Shaping a minibinder against a bacterial cytoskeletal protein

The target was a polymer-forming cytoskeletal protein from bacteria. Its binding site consisted mostly of beta strands, which offered backbone groups for hydrogen bonding beside a patch rich in phenylalanine.

Target sequence: MKKPKDEINAFLGKDTEFEGKFSFTGAVRIDGKLSGEIFSNGTLIVGESAIIKSQIHVAEMIISGEVHGDIFAEKKIEITVPGKLFGNIQTPKLVLEEGVIFEGNCKMKDLKEEKKKDPDLSPKKTEGLSILK

Starting minibinder, 85 residues: PEPIMRLTRKGKKYDIYPDADSEDNILYARDEEGRWYELTYNDDAEIEYIEEVDEGDVELGNAENFIVSLELLKLIIAFVEYLQQ

Predicted structure:
Amino acid sequence: MKKPKDEINAFLGKDTEFEGKFSFTGAVRIDGKLSGEIFSNGTLIVGESAIIKSQIHVAEMIISGEVHGDIFAEKKIEITVPGKLFGNIQTPKLVLEEGVIFEGNCKMKDLKEEKKKDPDLSPKKTEGLSILK
Amino acid sequence: PEPIMRLTRKGKKYDIYPDADSEDNILYARDEEGRWYELTYNDDAEIEYIEEVDEGDVELGNAENFIVSLELLKLIIAFVEYLQQ
Repeated sequence: MKKPKDEINAFLGKDTEFEGKFSFTGAVRIDGKLSGEIFSNGTLIVGESAIIKSQIHVAEMIISGEVHGDIFAEKKIEITVPGKLFGNIQTPKLVLEEGVIFEGNCKMKDLKEEKKKDPDLSPKKTEGLSILK
Repeated sequence: PEPIMRLTRKGKKYDIYPDADSEDNILYARDEEGRWYELTYNDDAEIEYIEEVDEGDVELGNAENFIVSLELLKLIIAFVEYLQQ
């Protein structure tokens, strides 16, 4: 039986762990464990049960689980309870729900001002920020 | 040879490999016991068949810098789910 399901929804369950280099378009939800690298011009949704240890390049990221690594998000990173993020990030917009954990540096420059050198991968400088209050 | 992905599901590990011919829609999996399996899929990314194969019939492609797309990841997960039946 084939299983072509919604390419935008969760596809990695809680009992699944993988290691590798992964790319996607659109919106993807991960509820399992992943290590390696993630590349997308879309949205990554990290479920409450997920543990991600990865270098990540996306447009938007919504974190409700645990993430370790460096993240470049072209548009926004949002962390919702009970999300935890450990690592350095670069994004023009960071939204933190009260009660989440973020430990690392954050660089928040508008990446679109650099014109068209690298349309999906234009990292900018980081300004350190620790949010524990 | 390096796998393009290592996947653990329900406590069992599988190494996933590309076929030697990049134009073929074939993937291989190797389980913890050293058994080899072949997945053949069509151009619409639908599974055609899955079969245990002899190691001598396996010809692996280059896994360096291989990036697994969402479409291929869904196939790999379905592949492993089948093997665990």

All structures and binding outcomes here were computed, and none was measured experimentally.

In the starting model, the binder's R6, T8 and K10, in and just after its first strand, made backbone hydrogen bonds with target E19, E17 and D15, respectively. The binder's V68 bonded likewise with target K21 and S23. From the binder's first helix, L70, L73 and I77 covered a hydrophobic patch around target F11, F18 and F22. Each variant was made from the running best, initially this design, and compared with it.

The substitution E81Q was predicted to be harmless but no improvement. Neither side chain at this helix position held a target contact. Elsewhere, binder N65 gained a hydrogen bond to target K21 and binder I77 met target F18, while binder L7 left target T16, with no net benefit.

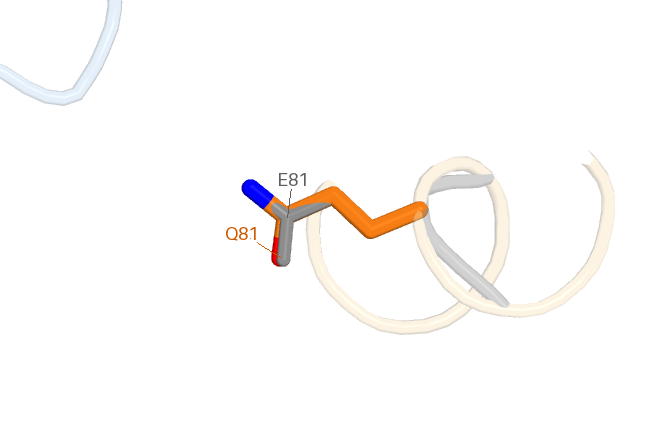
E81Q, with the old binder laid onto the new pose, the old side chain gray and the new one orange; target residues, otherwise blue, are too distant to appear. In every panel, a dashed line is a polar contact in that particular model; the text follows the consensus of the predictions, so the two can differ.

I67M left the modelled interaction about as strong as before. Methionine lay against target K21, F22 and S23 just as isoleucine had, suggesting that this loop position accepted either hydrophobic shape.

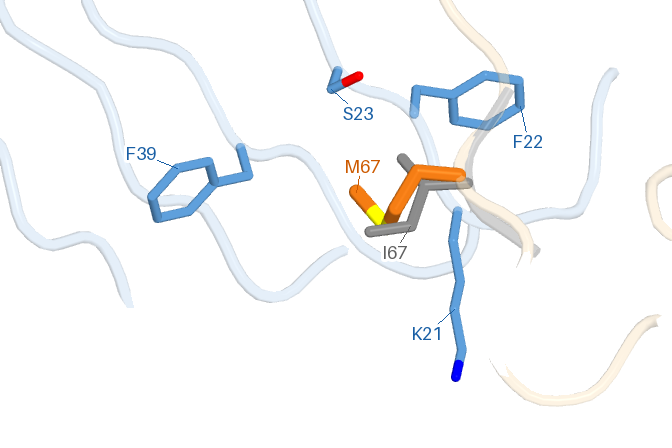
I67M with target K21, F22, S23 and F39.

S69T was computed to be neutral. Serine in this loop only grazed target F22 and S23, and threonine, despite its extra methyl group, did the same.

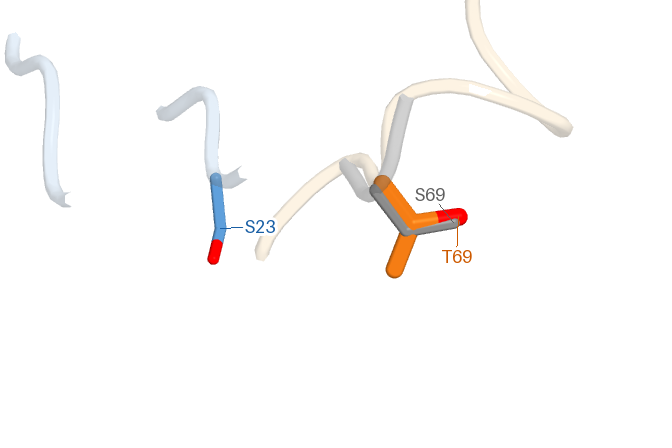
S69T beside target S23.

M5W was disfavored by the calculation. Methionine in the first strand had rested on target F18, and tryptophan reached target G20 and F22 as well. The bulky ring may have been hard to accommodate beside the paired strands, so that touching more of the target did not mean fitting it better.

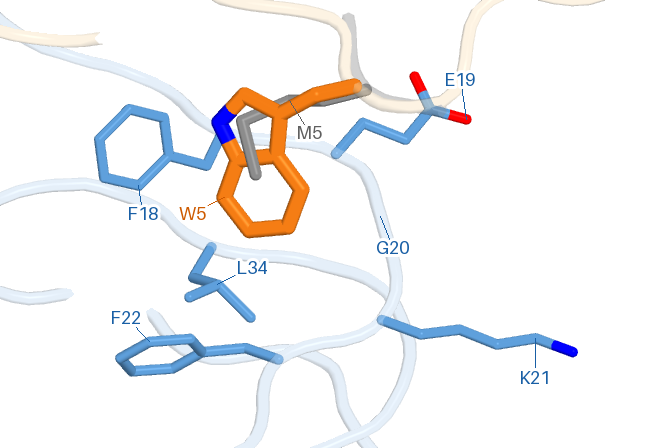
M5W with target F18, E19, G20, K21, F22 and L34.

R9I was predicted to be helpful, and this variant became the running best. Both side chains at this first-strand position only brushed target D15 and T16, and binder L7 lost its packing against target T16, so the contacts did not explain the gain. One possibility is that isoleucine, a beta-branched residue well suited to strands, steadied the backbone that paired with the target.

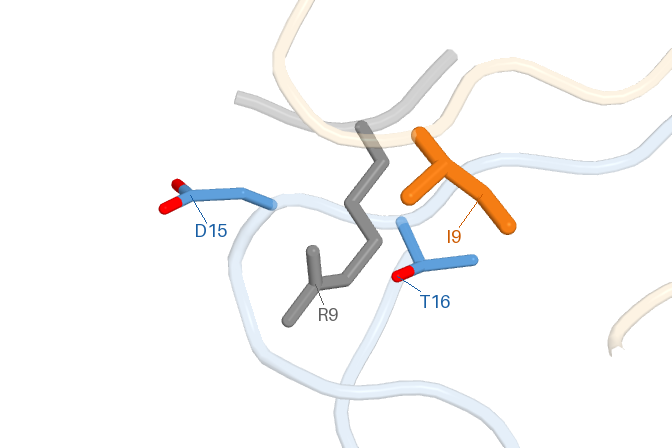
R9I beside target D15 and T16.

Y49E made no appreciable difference to predicted binding. The position lay in the fifth strand, where neither the aromatic ring nor the acid engaged the target consistently.

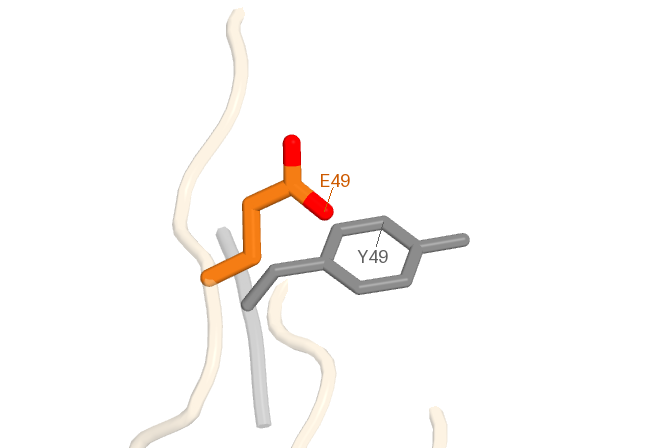
Y49E, with no target residue near enough to draw.

K10N was neither favored nor disfavored by the calculation. Lysine and asparagine each made only glancing contact with target D15. The hydrogen bond seen at this loop position in the starting model used the backbone, which may explain why the positive charge was dispensable.

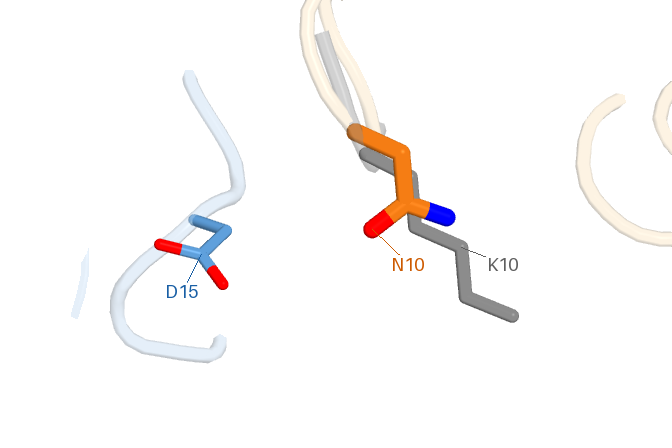
K10N beside target D15.

V68D was predicted to be severely harmful. Valine had sat in the loop before the helix, its backbone bonded to target K21 and S23, whereas the aspartate variant could not be placed reliably on the target. With no dependable new contacts to inspect, a plausible inference is that a charge was costly so near the phenylalanine patch, where it would have had to shed water.

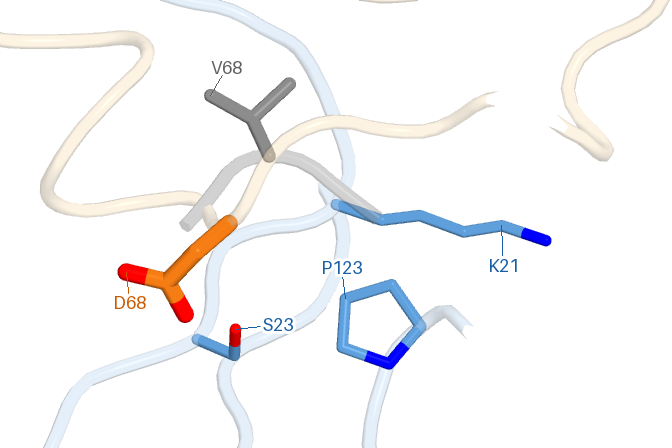
V68D laid onto the earlier design's pose, with target K21, S23 and P123.

With M5A the modelled interaction got stronger, and the substitution joined R9I in the running best. Alanine still packed against target F18 despite its small size. Binder V68 gained packing on target F18, and binder L73 on target F11 (a contact also seen at the start), while binder L70 lost target F24. Alanine thus did better than methionine here, and tryptophan worse, suggesting that a small side chain let neighboring residues settle onto the aromatic patch.

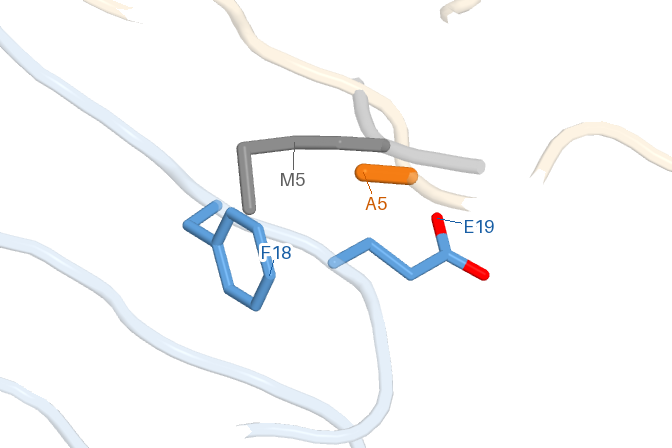
M5A beside target F18 and E19.

D43N was computed to be neutral. Aspartate in this loop had lightly touched target K133, whereas asparagine made no lasting contact and the binder shifted on the target. Any attraction between the two charges apparently contributed little.

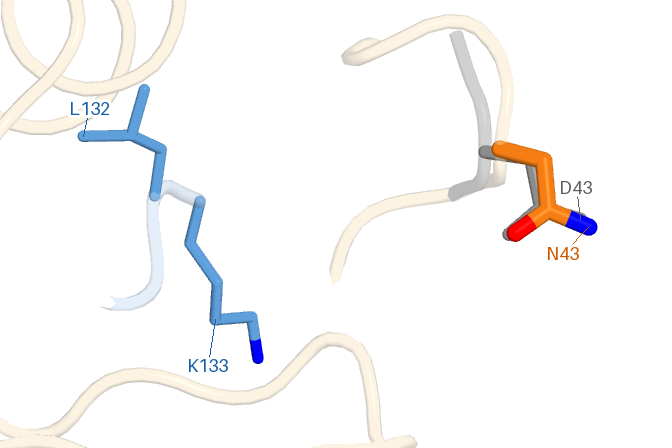
D43N with target L132 and K133.

T8K left predicted binding essentially unchanged. Lysine kept threonine's backbone hydrogen bonding with target E17 and also packed against that residue. Although the charges were complementary, no salt bridge appeared, and the backbone pairing seemed to be what mattered at this strand position.

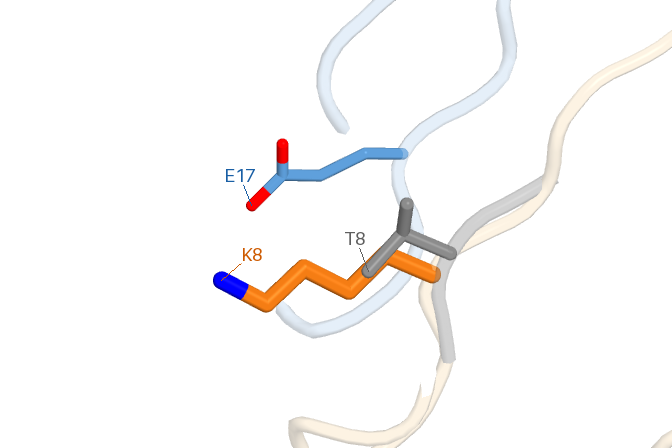
T8K beside target E17.

L7I was predicted to be harmless, without offering an advantage. Leucine in the first strand had leaned on target F18, whereas isoleucine leaned on target T16 in a shifted pose. The exchange of one packing partner for another appeared to be roughly even.

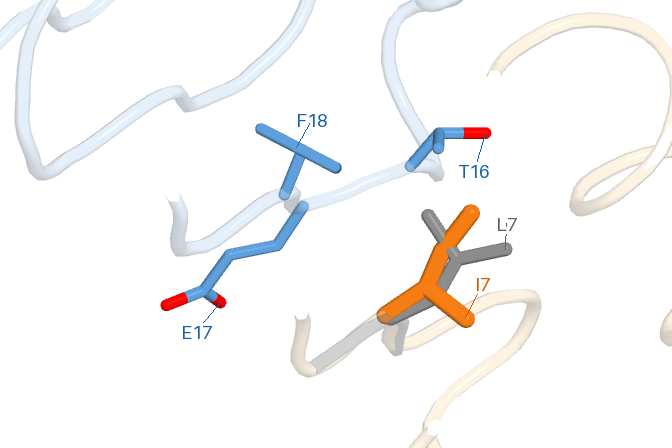
L7I with target T16, E17 and F18.

The calculation was indifferent to D19H. This binder loop position had no persistent contact with the target as either aspartate or histidine.

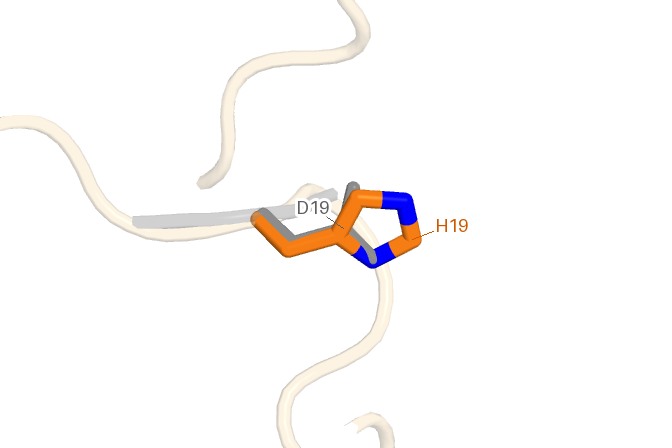
D19H, with the old binder laid onto the new pose and no target residue close enough to show.

After K74M, the modelled interaction was about as strong as in the running best. Lysine in the helix had packed against target F11, but methionine, although more hydrophobic, did not hold that contact. The pose shifted and binder L7 regained target T16, perhaps offsetting the loss.

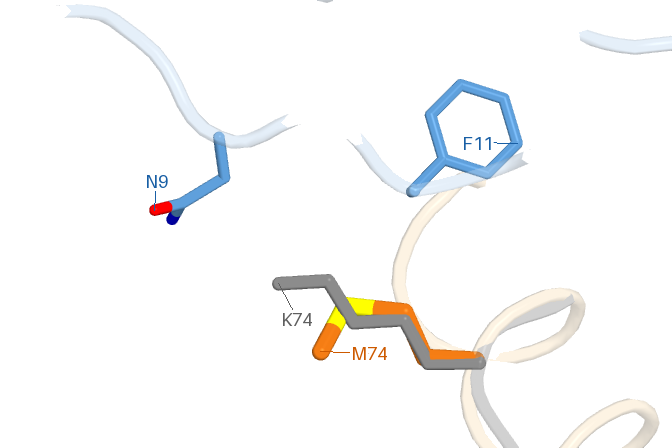
K74M with target N9 and F11.

E71P was computed to be neither favorable nor unfavorable. Neither residue made a stable target contact. Proline often disrupts helices, but it is usually tolerated in the first turn, which probably applied here.

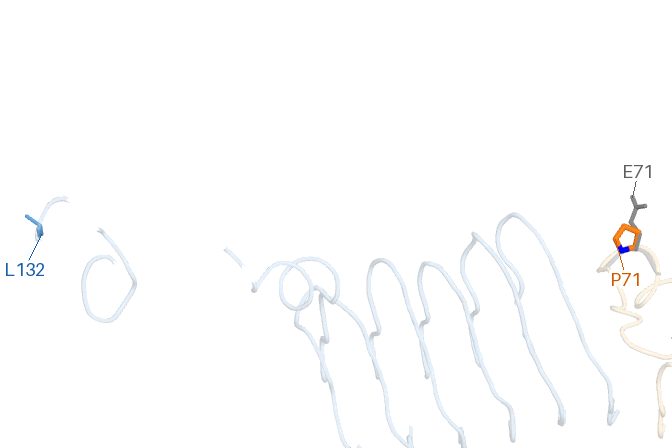
E71P with target L132.

L27M had little effect on predicted binding. It exchanged similar hydrophobic side chains in the third strand, and neither held on to the target.

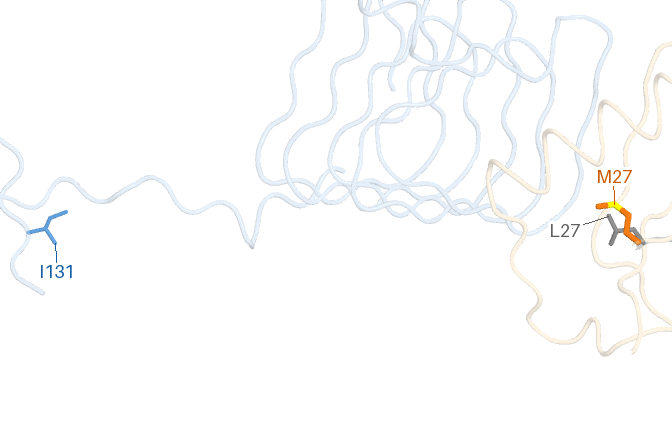
L27M with target I131.

L72Y made the modelled interaction much weaker. Leucine in the helix had only skimmed target L132, and tyrosine found no steady partner, yet the binder moved. Binder V68, L70 and I76 gained packing on target F22, F24 and F18, respectively. Meanwhile, binder R6 lost its packing and salt bridge with target E19, and binder K10 lost its backbone hydrogen bond with target D15. The larger ring may have repositioned the helix at the expense of the first strand's grip.

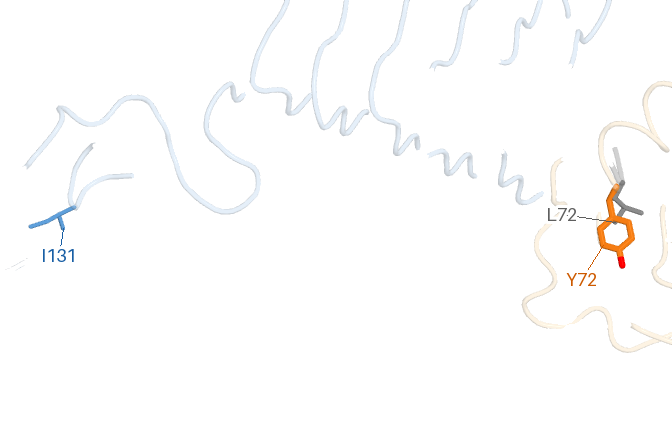
L72Y with target I131.

E23Q was predicted to be neutral and was not kept. It removed a charge from a binder loop position that lacked steady target contact both before and after.

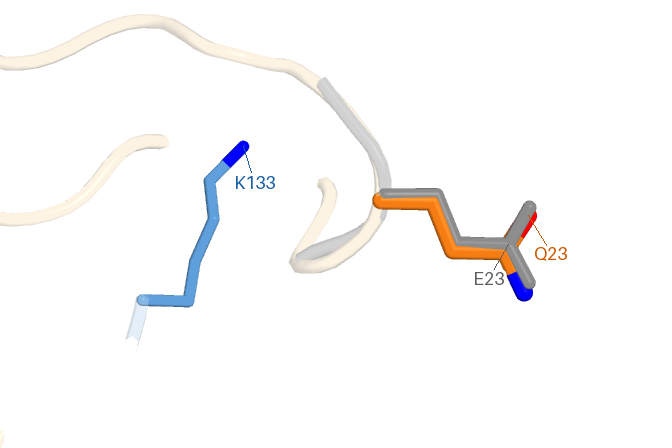
E23Q, with the old binder laid onto the new pose and target K133 drawn.

The best design overall carried R9I and M5A. It was computed to be far more favorable than the starting design, and its interface was predicted with confidence.

Final sequence: PEPIARLTIKGKKYDIYPDADSEDNILYARDEEGRWYELTYNDDAEIEYIEEVDEGDVELGNAENFIVSLELLKLIIAFVEYLQQ

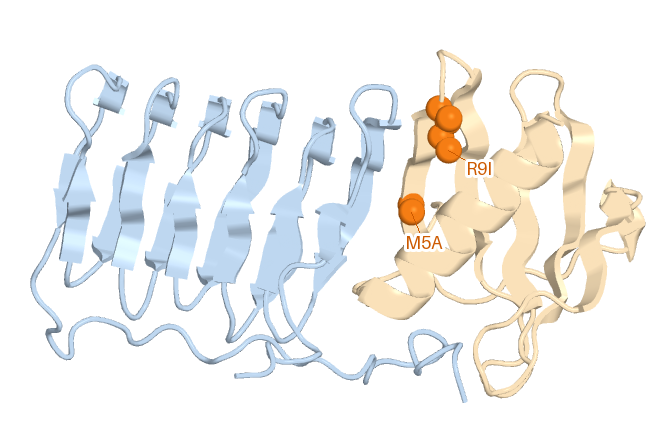
The whole final complex, with the target pale blue, the binder pale orange and the substituted side chains A5 and I9 as orange spheres.

Against this target, the predictions favored a binder that combined backbone pairing with hydrophobic cover. Binder R6, T8 and K10 paired with target E19, E17 and D15, with the arginine adding a salt bridge, while binder V68 and L70 continued the pairing along target K21 and S23. Binder A5, L7 and V68 gathered on target F18, and binder L70, L73, K74 and I77 covered the patch around target F11 and F22.

The preferred side chains were a small one at binder position 5, isoleucine over arginine at position 9, where it finally packed against target T16, and nonpolar valine at position 68. Similar hydrophobic residues were interchangeable at binder positions 7 and 67, and positions 8 and 10 tolerated changes of charge. The predictions argued against a bulky aromatic ring at binder position 5 and, more strongly, against aspartate at 68 or tyrosine at 72. They offered no reward for the substitutions away from the interface, or for extra packing that came with a loss of strand pairing.